# Designing a minibinder against Utp24

The target was the 30S processome protein Utp24 from a Candidatus Bathyarchaeota archaeon.

Target sequence, possibly a single domain of the protein: MFLSLPLNKVDLLWKRLVKKVLVDSNFLFLPVSRGINIFSEVERLLNSKAEFIVLTPVFDEIKRLTLKTKKLKLRKNAIFALNLAEKLTRMDFESYGRTVDDCLVEAALKYGFIVATGDMKLRKKLRSLGVPVIYPRKSGKYLVLEGYVD

Starting minibinder: SMGEENAMFKESREMLMVFFALLEKGKSYKNAMKVFKKQYKAYLKKLKEEGNKEIVKEFKSFYKKMKREIKEFVKEHYGPEFLNKPDQKSQ

Backbone model:
Amino acid sequence: MFLSLPLNKVDLLWKRLVKKVLVDSNFLFLPVSRGINIFSEVERLLNSKAEFIVLTPVFDEIKRLTLKTKKLKLRKNAIFALNLAEKLTRMDFESYGRTVDDCLVEAALKYGFIVATGDMKLRKKLRSLGVPVIYPRKSGKYLVLEGYVD
Amino acid sequence: SMGEENAMFKESREMLMVFFALLEKGKSYKNAMKVFKKQYKAYLKKLKEEGNKEIVKEFKSFYKKMKREIKEFVKEHYGPEFLNKPDQKSQ
């Protein structure tokens, strides 16, 4: 079957079926910190299956929290977030001295990702650049989508 | 789990690969969809045997979305009349 693999058509159709969502580190803490079922809530908001992507700089940030945090509860939360991150699609992204937030912005613009974040500053920056953002409300257990998703 | 969802995505992409490969070999939309449905039923049976009711529900829902999107994609790229064309003779 290798002679007739229609990869271009499959890839075009796949983009209609599965949305790509870039997550930052604080978003992955929401299940333990706020009791939010982040994966099902994102898919509900998008009315679509989602592929969740974690950039290597974000993964490393979570890993550092598991090593540096001295309070037991906070360390357990960071370990939970790391375990979630390990199950997601990893994307290597060169940081070269850039902040994690800068990497998220650049990746979202380059690849057209939706970004899921709990950080208000990052949300406002992404929205000013036309990037759709998923974020938690200040209270309650559900998420909000801001921006256009085709 | 994410591991089960990733496996579902991999299987679904393989099913789409086969569908469009059959169209390129001259099979009709209807006959390619028969193969697509057969692959769906086989994988669904495998998922039921594994006992995770949530992934079974997810795959059923995703299959319905795949069928809808395949139909729209075929109408868009092959024309709406293609939905009723018979198999082509081999060239």
């Amino acid at each position: 079957m290798f002679l007739s693999l229609p990869l271009n058509k499959v890839d075009l159709l796949w983009k209609r079926l599965v949305k790509k969502v870039l997550v930052d580190s604080n978003f992955l803490f929401l299940p333990v910190s706020r009791g939010i079922n982040i994966f099902s809530e994102v898919e509900r908001l998008l009315n679509s299956k989602a592929e969740f992507i974690v950039l290597t700089p974000v993964f490393d940030e979570i890993k550092r929290l598991t090593l540096k945090t001295k309070k037991l509860k906070l360390r357990k939360n960071a370990i939970f977030a790391l375990n979630l991150a390990e199950k997601l699609t990893r994307m290597d992204f060169e940081s070269y001295g850039r902040t994690v937030d800068d990497c998220l912005v650049e990746a979202a613009l380059k690849y057209g990702f939706i970004v899921a974040t709990g950080d208000m500053k990052l949300r406002k920056k992404l929205r000013s650049l036309g990037v759709p953002v998923i974020y938690p409300r200040k209270s309650g257990k559900y998420l909000v989508l801001e921006g256009y998703v085709d | 789990s994410m591991g089960e969802e990733n496996a579902m995505f991999k299987e679904s992409r393989e099913m789409l690969m086969v569908f469009f490969a059959l169209l390129e070999k001259g099979k009709s939309y209807k006959n390619a969809m028969k193969v697509f449905k057969k692959q769906y039923k086989a994988y669904l049976k495998k998922l039921k045997e594994e006992g995770n009711k949530e992934i079974v529900k997810e795959f059923k829902s995703f299959y319905k979305k795949m069928k809808r999107e395949i139909k729209e994609f075929v109408k868009e790229h092959y024309g709406p009349e293609f939905l009723n064309k018979p198999d082509q003779k081999s060239q």

All structures and all effects on binding described here were computed rather than measured.

## The helical face around the target's Leu13

Phe73→Glu, when placed in the starting design, seemed inconsequential for predicted binding. The ring of Phe73, in the binder's helix 3, had rested against the target's Lys9, Leu12, Leu13 and Arg16. Glutamate kept the contact with Leu13 and formed a salt bridge with Arg16, while the binder's Glu76 lost its own bridge to that arginine. Charge pairing may have compensated for the lost packing. The mutation was not kept.

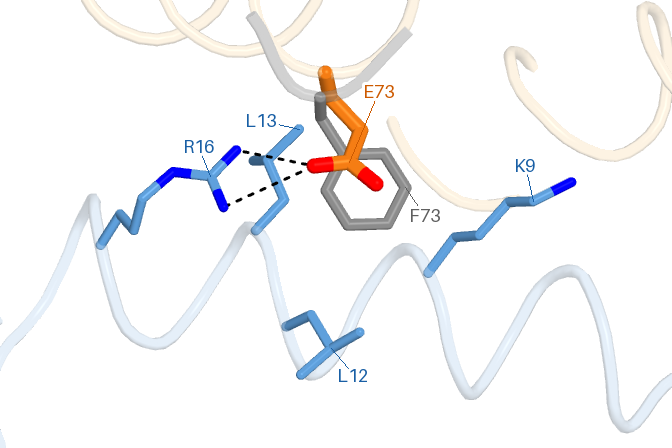
Phe73→Glu beside the target's Lys9, Leu12, Leu13 and Arg16, with the old side chain gray, the new one orange and target residues blue. Only one of the repeated predictions is pictured each time, with dashes for its possible hydrogen bonds; the text counts only contacts that most of the models share.

Per the model, binding after Phe73→Leu moved neither up nor down relative to the starting design. The smaller leucine still met the target's Lys9 and Leu13 but no longer reached Leu12 or Arg16. Since both replacements preserved the Leu13 contact, the wider coverage of the ring was apparently dispensable. Phe73 stayed.

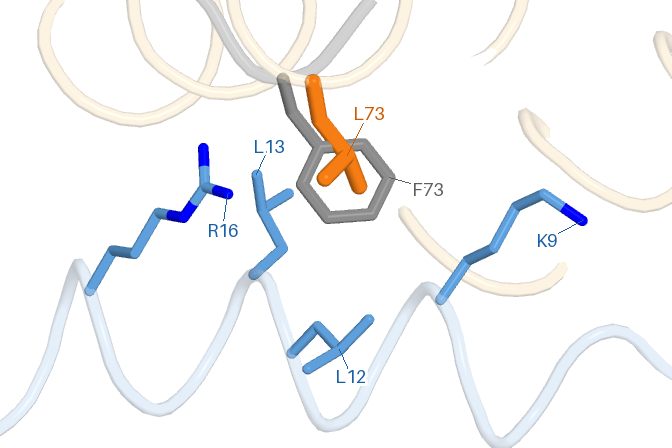
Phe73→Leu with the target's Lys9, Leu12, Leu13 and Arg16.

Next to the starting design, the Ile70→Val variant was predicted to bind about equally well. Either side chain at this helix 3 position only grazed the target's Leu13, so removing a methyl group probably sacrificed little. Isoleucine was retained.

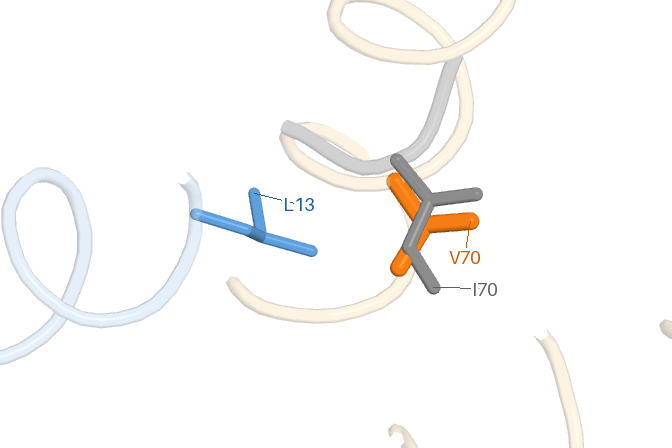
Ile70→Val near the target's Leu13.

For Leu16→Met, the computed verdict was a probably neutral change. Leu16, in the binder's helix 1, had lain against a hydrophobic patch made of the target's Val10, Leu13 and Trp14. The longer, more flexible methionine kept these partners and also reached the target's Leu17. Both nonpolar side chains seemed to suit the patch, and the starting design remained the best design so far.

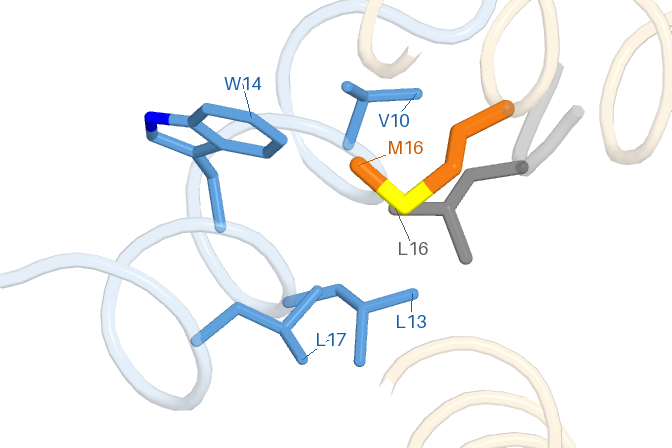
Leu16→Met against the target's Val10, Leu13, Trp14 and Leu17.

## The target's Lys87 and the edges of the interface

Of the starting design and the Asn6→Thr variant, the better predicted binder was the variant. Asn6, near the beginning of helix 1, had made no lasting contact with the target, whereas threonine formed a hydrogen bond to the backbone of the target's Lys87. Nearby, the binder's Met2 gained packing on the target's Phe52, and the binder's Phe9 on Glu51. A short hydroxyl side chain has few conformations to give up when it forms a hydrogen bond, and this one plausibly anchored the end of the helix. The variant became the best design so far.

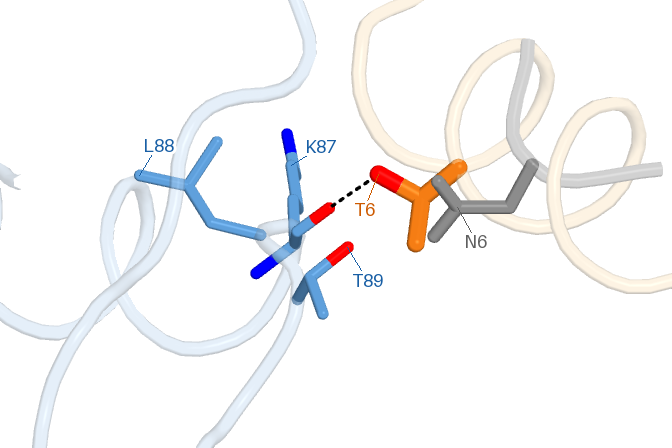
Asn6→Thr beside the target's Lys87, Leu88 and Thr89.

The short version for Arg13→Tyr + Glu24→Met + Glu76→Pro was that the model expected worse binding. In helix 1, Tyr13 replaced a salt bridge to the target's Asp11 with a hydrogen bond, kept the packing on Trp14 and added Val10. Met24 settled against the target's Ser4 and Pro6, which glutamate had only brushed. In helix 3, Pro76 gave up the salt bridge to the target's Arg16, although the binder's Glu69 formed one instead. The hydrogen bond from the binder's Thr6 also disappeared. Proline tends to disrupt helices, but no single mutation could be blamed, and none was kept.

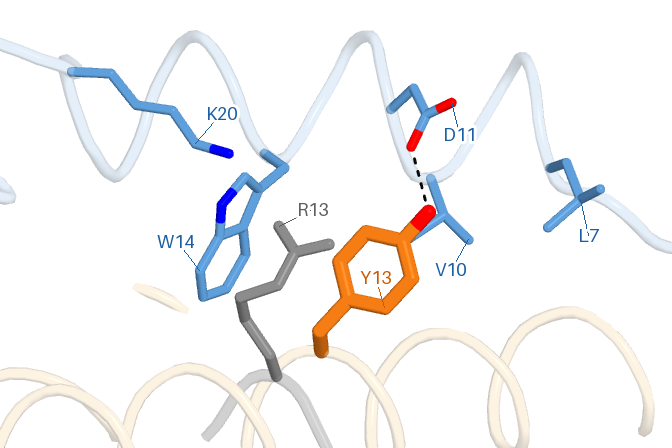
Arg13→Tyr with the target's Leu7, Val10, Asp11, Trp14 and Lys20.

Gly3→Asp + Arg13→Tyr + Glu24→His, when introduced into the best design so far, appeared unfavorable to predicted binding. Tyr13 made the same contacts as in the preceding variant, and His24 leaned on the target's Pro6. Asp3 lost the faint contact that glycine had made with the target's Lys87, and the binder's neighboring Met2 came away from the target's Phe39, Phe52 and Leu88. Loosening that hydrophobic anchor was a plausible cause, though it could not be traced to one mutation. The set was dropped.

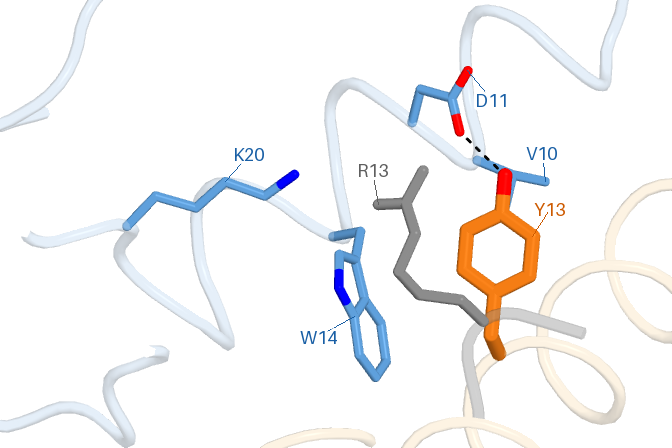
Arg13→Tyr with the target's Val10, Asp11, Trp14 and Lys20.

In the model, binding after Ala21→Gly was about level with that of the best design so far. Both residues at this helix 1 position made only glancing contact with the target's Pro6, so the alanine methyl group seemed to contribute little. Ala21 was left in place.

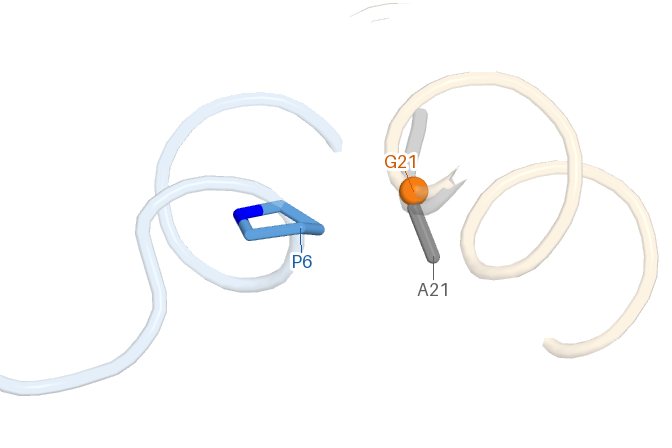
Ala21→Gly near the target's Pro6.

Next to the best design so far, the Glu69→Asp variant was predicted to bind worse. Glu69, in helix 3, had packed against the target's Arg16 and Leu17, but aspartate met only Leu17. Farther away, the hydrogen bond between the binder's Thr6 and the target's Lys87 was lost. Aspartate has one methylene fewer, so it may have offered too little nonpolar surface beside the leucine. Glutamate was retained.

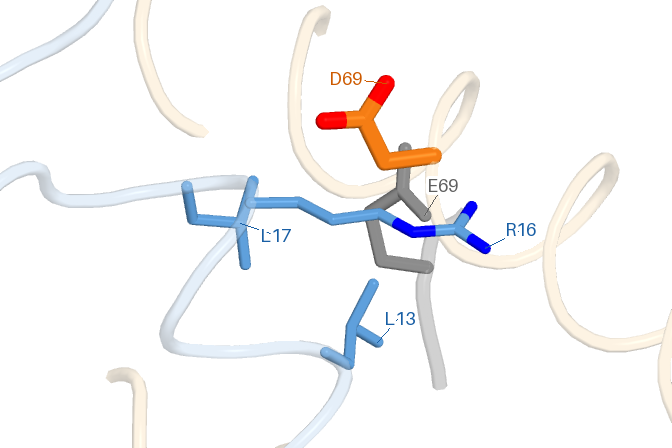
Glu69→Asp with the target's Leu13, Arg16 and Leu17.

## Around the target's Trp14, Lys49 and Phe52

For Phe9→Leu + Phe20→Met + Glu58→Asp, the computed verdict was probably a better binder. In helix 1, Leu9 kept the ring's contacts with the target's Trp14, Lys49 and Glu51 while releasing Val18. Met20 stayed on the target's Pro6 and Lys9 and exchanged Leu13 for Val10. In helix 3, Asp58 preserved the salt bridge to the target's Lys49 without glutamate's additional packing. Slimmer side chains may have let the helices seat more comfortably, but the contacts gave no clear explanation, and the credit belonged to the combination. All three mutations were carried forward.

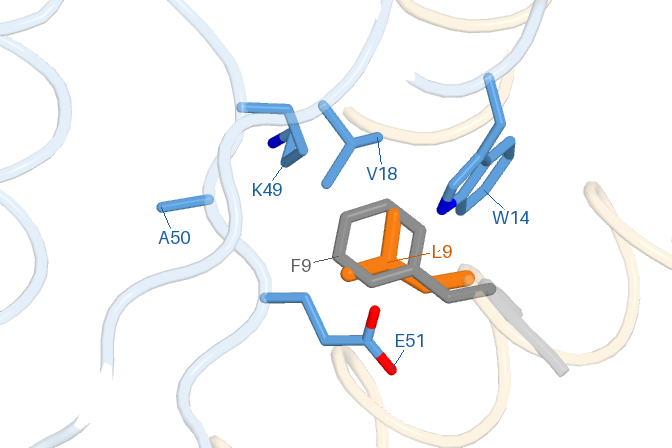
Phe9→Leu among the target's Trp14, Val18, Lys49, Ala50 and Glu51.

Between the best design so far and the Leu9→Phe + Phe62→Trp + Glu72→Arg variant, the model favored the existing design by a wide margin. The restored Phe9 added contacts with the target's Val18 and Ala50. Trp62, in helix 3, met the same target residues as phenylalanine had, namely Trp14, Leu17, Val18 and Lys49. Position 72 only skimmed the target's Arg16, whichever charge it carried. Lost contacts therefore did little to explain the large drop. Binder positions 9 and 62 shared several partners, so enlarging both may have crowded the site. The variant was discarded.

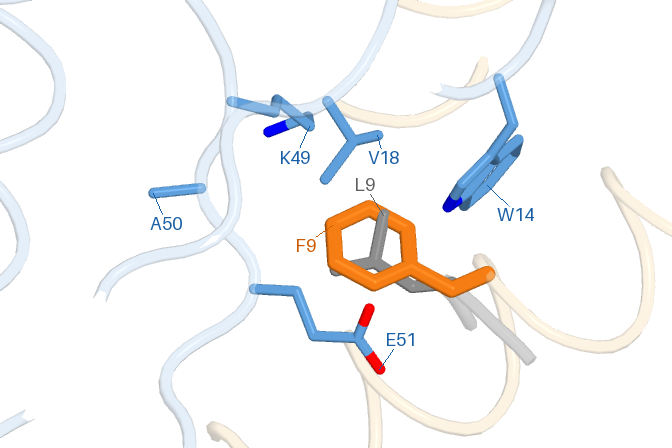
Leu9→Phe among the target's Trp14, Val18, Lys49, Ala50 and Glu51.

In short, Lys65→Thr was expected to leave binding unchanged. Lysine and threonine alike sat at the fringe of the target's Leu17, and no other contact shifted. This helix 3 position seemed to need neither length nor positive charge, and Lys65 stayed.

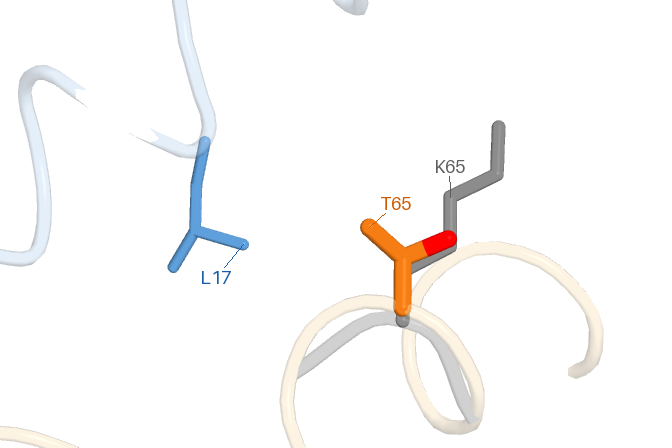
Lys65→Thr near the target's Leu17.

Met2→Ile, when placed in the best design so far, seemed favorable to predicted binding. At the tip of helix 1, both side chains nestled against the target's Phe39, Phe52, Lys87 and Leu88, so the contacts alone did not explain the gain. Isoleucine is branched and less flexible than methionine, and it may have filled this largely hydrophobic site at a smaller cost in lost motion. This variant became the best design so far.

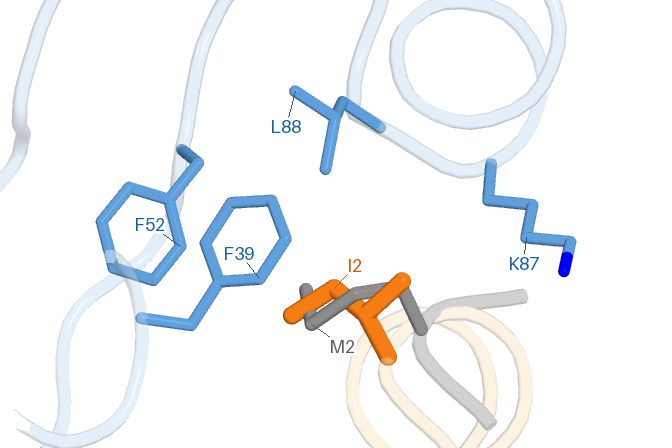
Met2→Ile against the target's Phe39, Phe52, Lys87 and Leu88.

Per the model, binding after Leu9→Tyr + Phe62→Tyr + Phe73→Leu fell far below that of the best design so far. The binder could not be placed on the target with confidence, so no new contacts could be read. Leu73 had been tolerated alone in the starting design, which cast suspicion on the tyrosines. They may have brought too much bulk and polarity to the surface around the target's Trp14 and Lys49, where Leu9 and Phe62 had packed. None of the mutations was adopted.

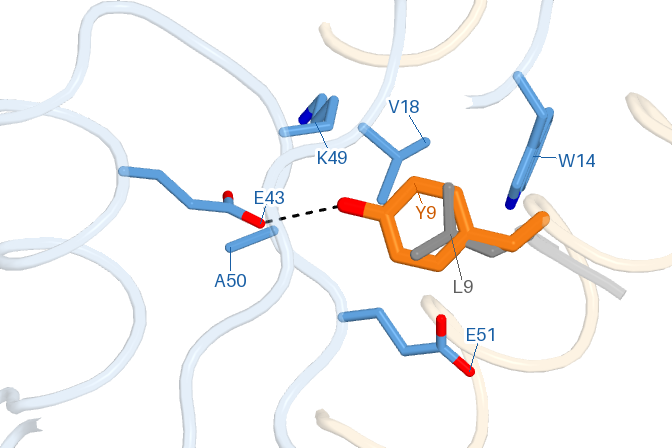
Leu9→Tyr with the target's Trp14, Val18, Glu43, Lys49, Ala50 and Glu51.

Next to the best design so far, the Thr6→Ala + Phe62→Tyr + Ile70→Leu variant was predicted to bind far worse. Ala6, lacking a hydroxyl, lost the hydrogen bond to the target's Lys87. Tyr62 formed a hydrogen bond to the backbone of the target's Leu17 and stayed on Lys49, but gave up packing on Trp14, Leu17 and Val18. Leu70, like isoleucine, scarcely reached the target's Leu13. The binder's Glu5 also lost its salt bridge to the target's Lys49. Weakening the anchor at position 6 and the packing at position 62 together could have accounted for the drop, though their shares were unknown. The variant was set aside.

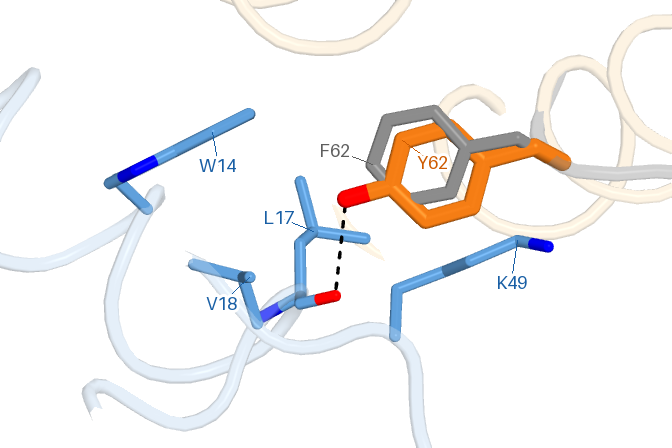
Phe62→Tyr with the target's Trp14, Leu17, Val18 and Lys49.

## Beside the target's Arg16 and Asp11

For Glu69→Ile, the computed verdict was probably no change in binding. In the best design so far, Glu69 packed only on the target's Leu17. Isoleucine touched both Leu17 and Arg16, while the binder's Phe73 lost its contact with Arg16. Taken with the aspartate result, this suggested that some nonpolar surface mattered more at position 69 than negative charge. The mutation was not kept.

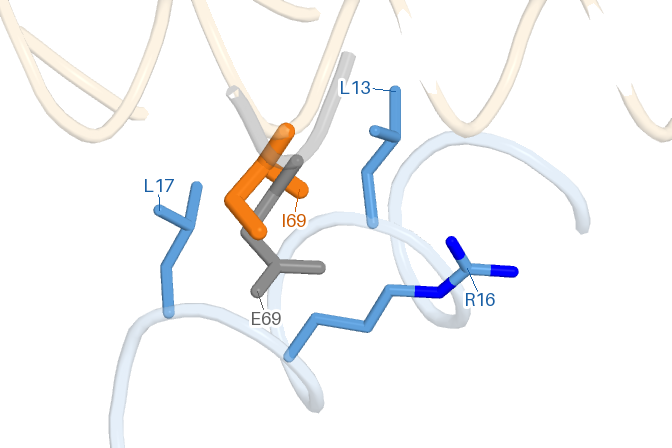
Glu69→Ile with the target's Leu13, Arg16 and Leu17.

Of the best design so far and the variant carrying Arg13→Tyr alone, neither was the better predicted binder. Both side chains lay on the target's Val10 and Trp14, and tyrosine's hydrogen bond to Asp11 apparently stood in for arginine's salt bridge. This suggested that the earlier setbacks involving Tyr13 owed more to the accompanying mutations, although the surrounding design had since changed. Arg13 was retained.

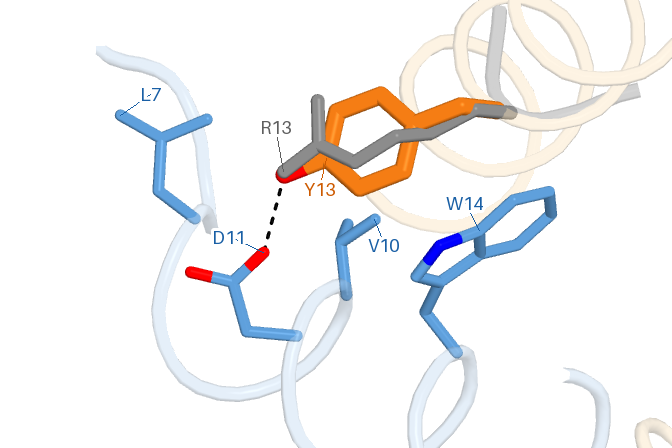
Arg13→Tyr with the target's Leu7, Val10, Asp11 and Trp14.

## What the target wants from a binder

The best design overall carried Met2→Ile + Asn6→Thr + Phe9→Leu + Phe20→Met + Glu58→Asp. It was predicted to bind far better than the starting design, and its interface was modelled with confidence.

Final sequence: SIGEETAMLKESREMLMVFMALLEKGKSYKNAMKVFKKQYKAYLKKLKEEGNKEIVKDFKSFYKKMKREIKEFVKEHYGPEFLNKPDQKSQ

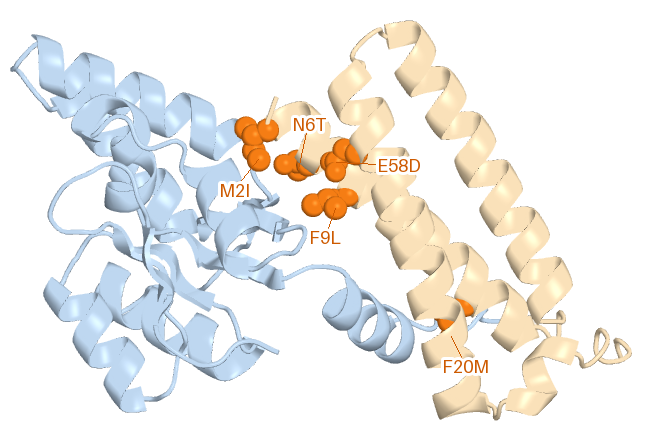
The final complex, with the target pale blue, the binder pale orange and the side chains that differ from the start shown as orange spheres.

The predictions favored a firm anchor at the beginning of the binder's helix 1. Isoleucine suited position 2, against the target's Phe39, Phe52 and Leu88, and threonine suited position 6, bonded to the backbone of the target's Lys87. Each gave a predicted improvement as a single mutation.

In the center, the predictions favored moderately sized nonpolar side chains over the target's Val10, Leu13, Trp14 and Leu17. The binder supplied Leu9, leucine or methionine at position 16, Met20 and Phe62, with support from the untested Met17 and Met66. Around them, the binder's Glu5 and Asp58 paired with the target's Lys49, Glu24 with Lys9, and Glu76 with Arg16. Leu9, Met20 and Asp58 were favored only as a group. Position 13 accepted arginine or tyrosine, each able to pack on the target's Trp14 and bond to Asp11, and positions 21, 65, 70 and 73 tolerated the single substitutions tried.

The predictions argued against aspartate at position 69 and against combinations that loosened the helix 1 anchor. Every variant with tyrosine or tryptophan at position 62 fared far worse in the model, though always alongside other mutations, so the cautious choice was to keep phenylalanine there and avoid adding bulk beside it at position 9.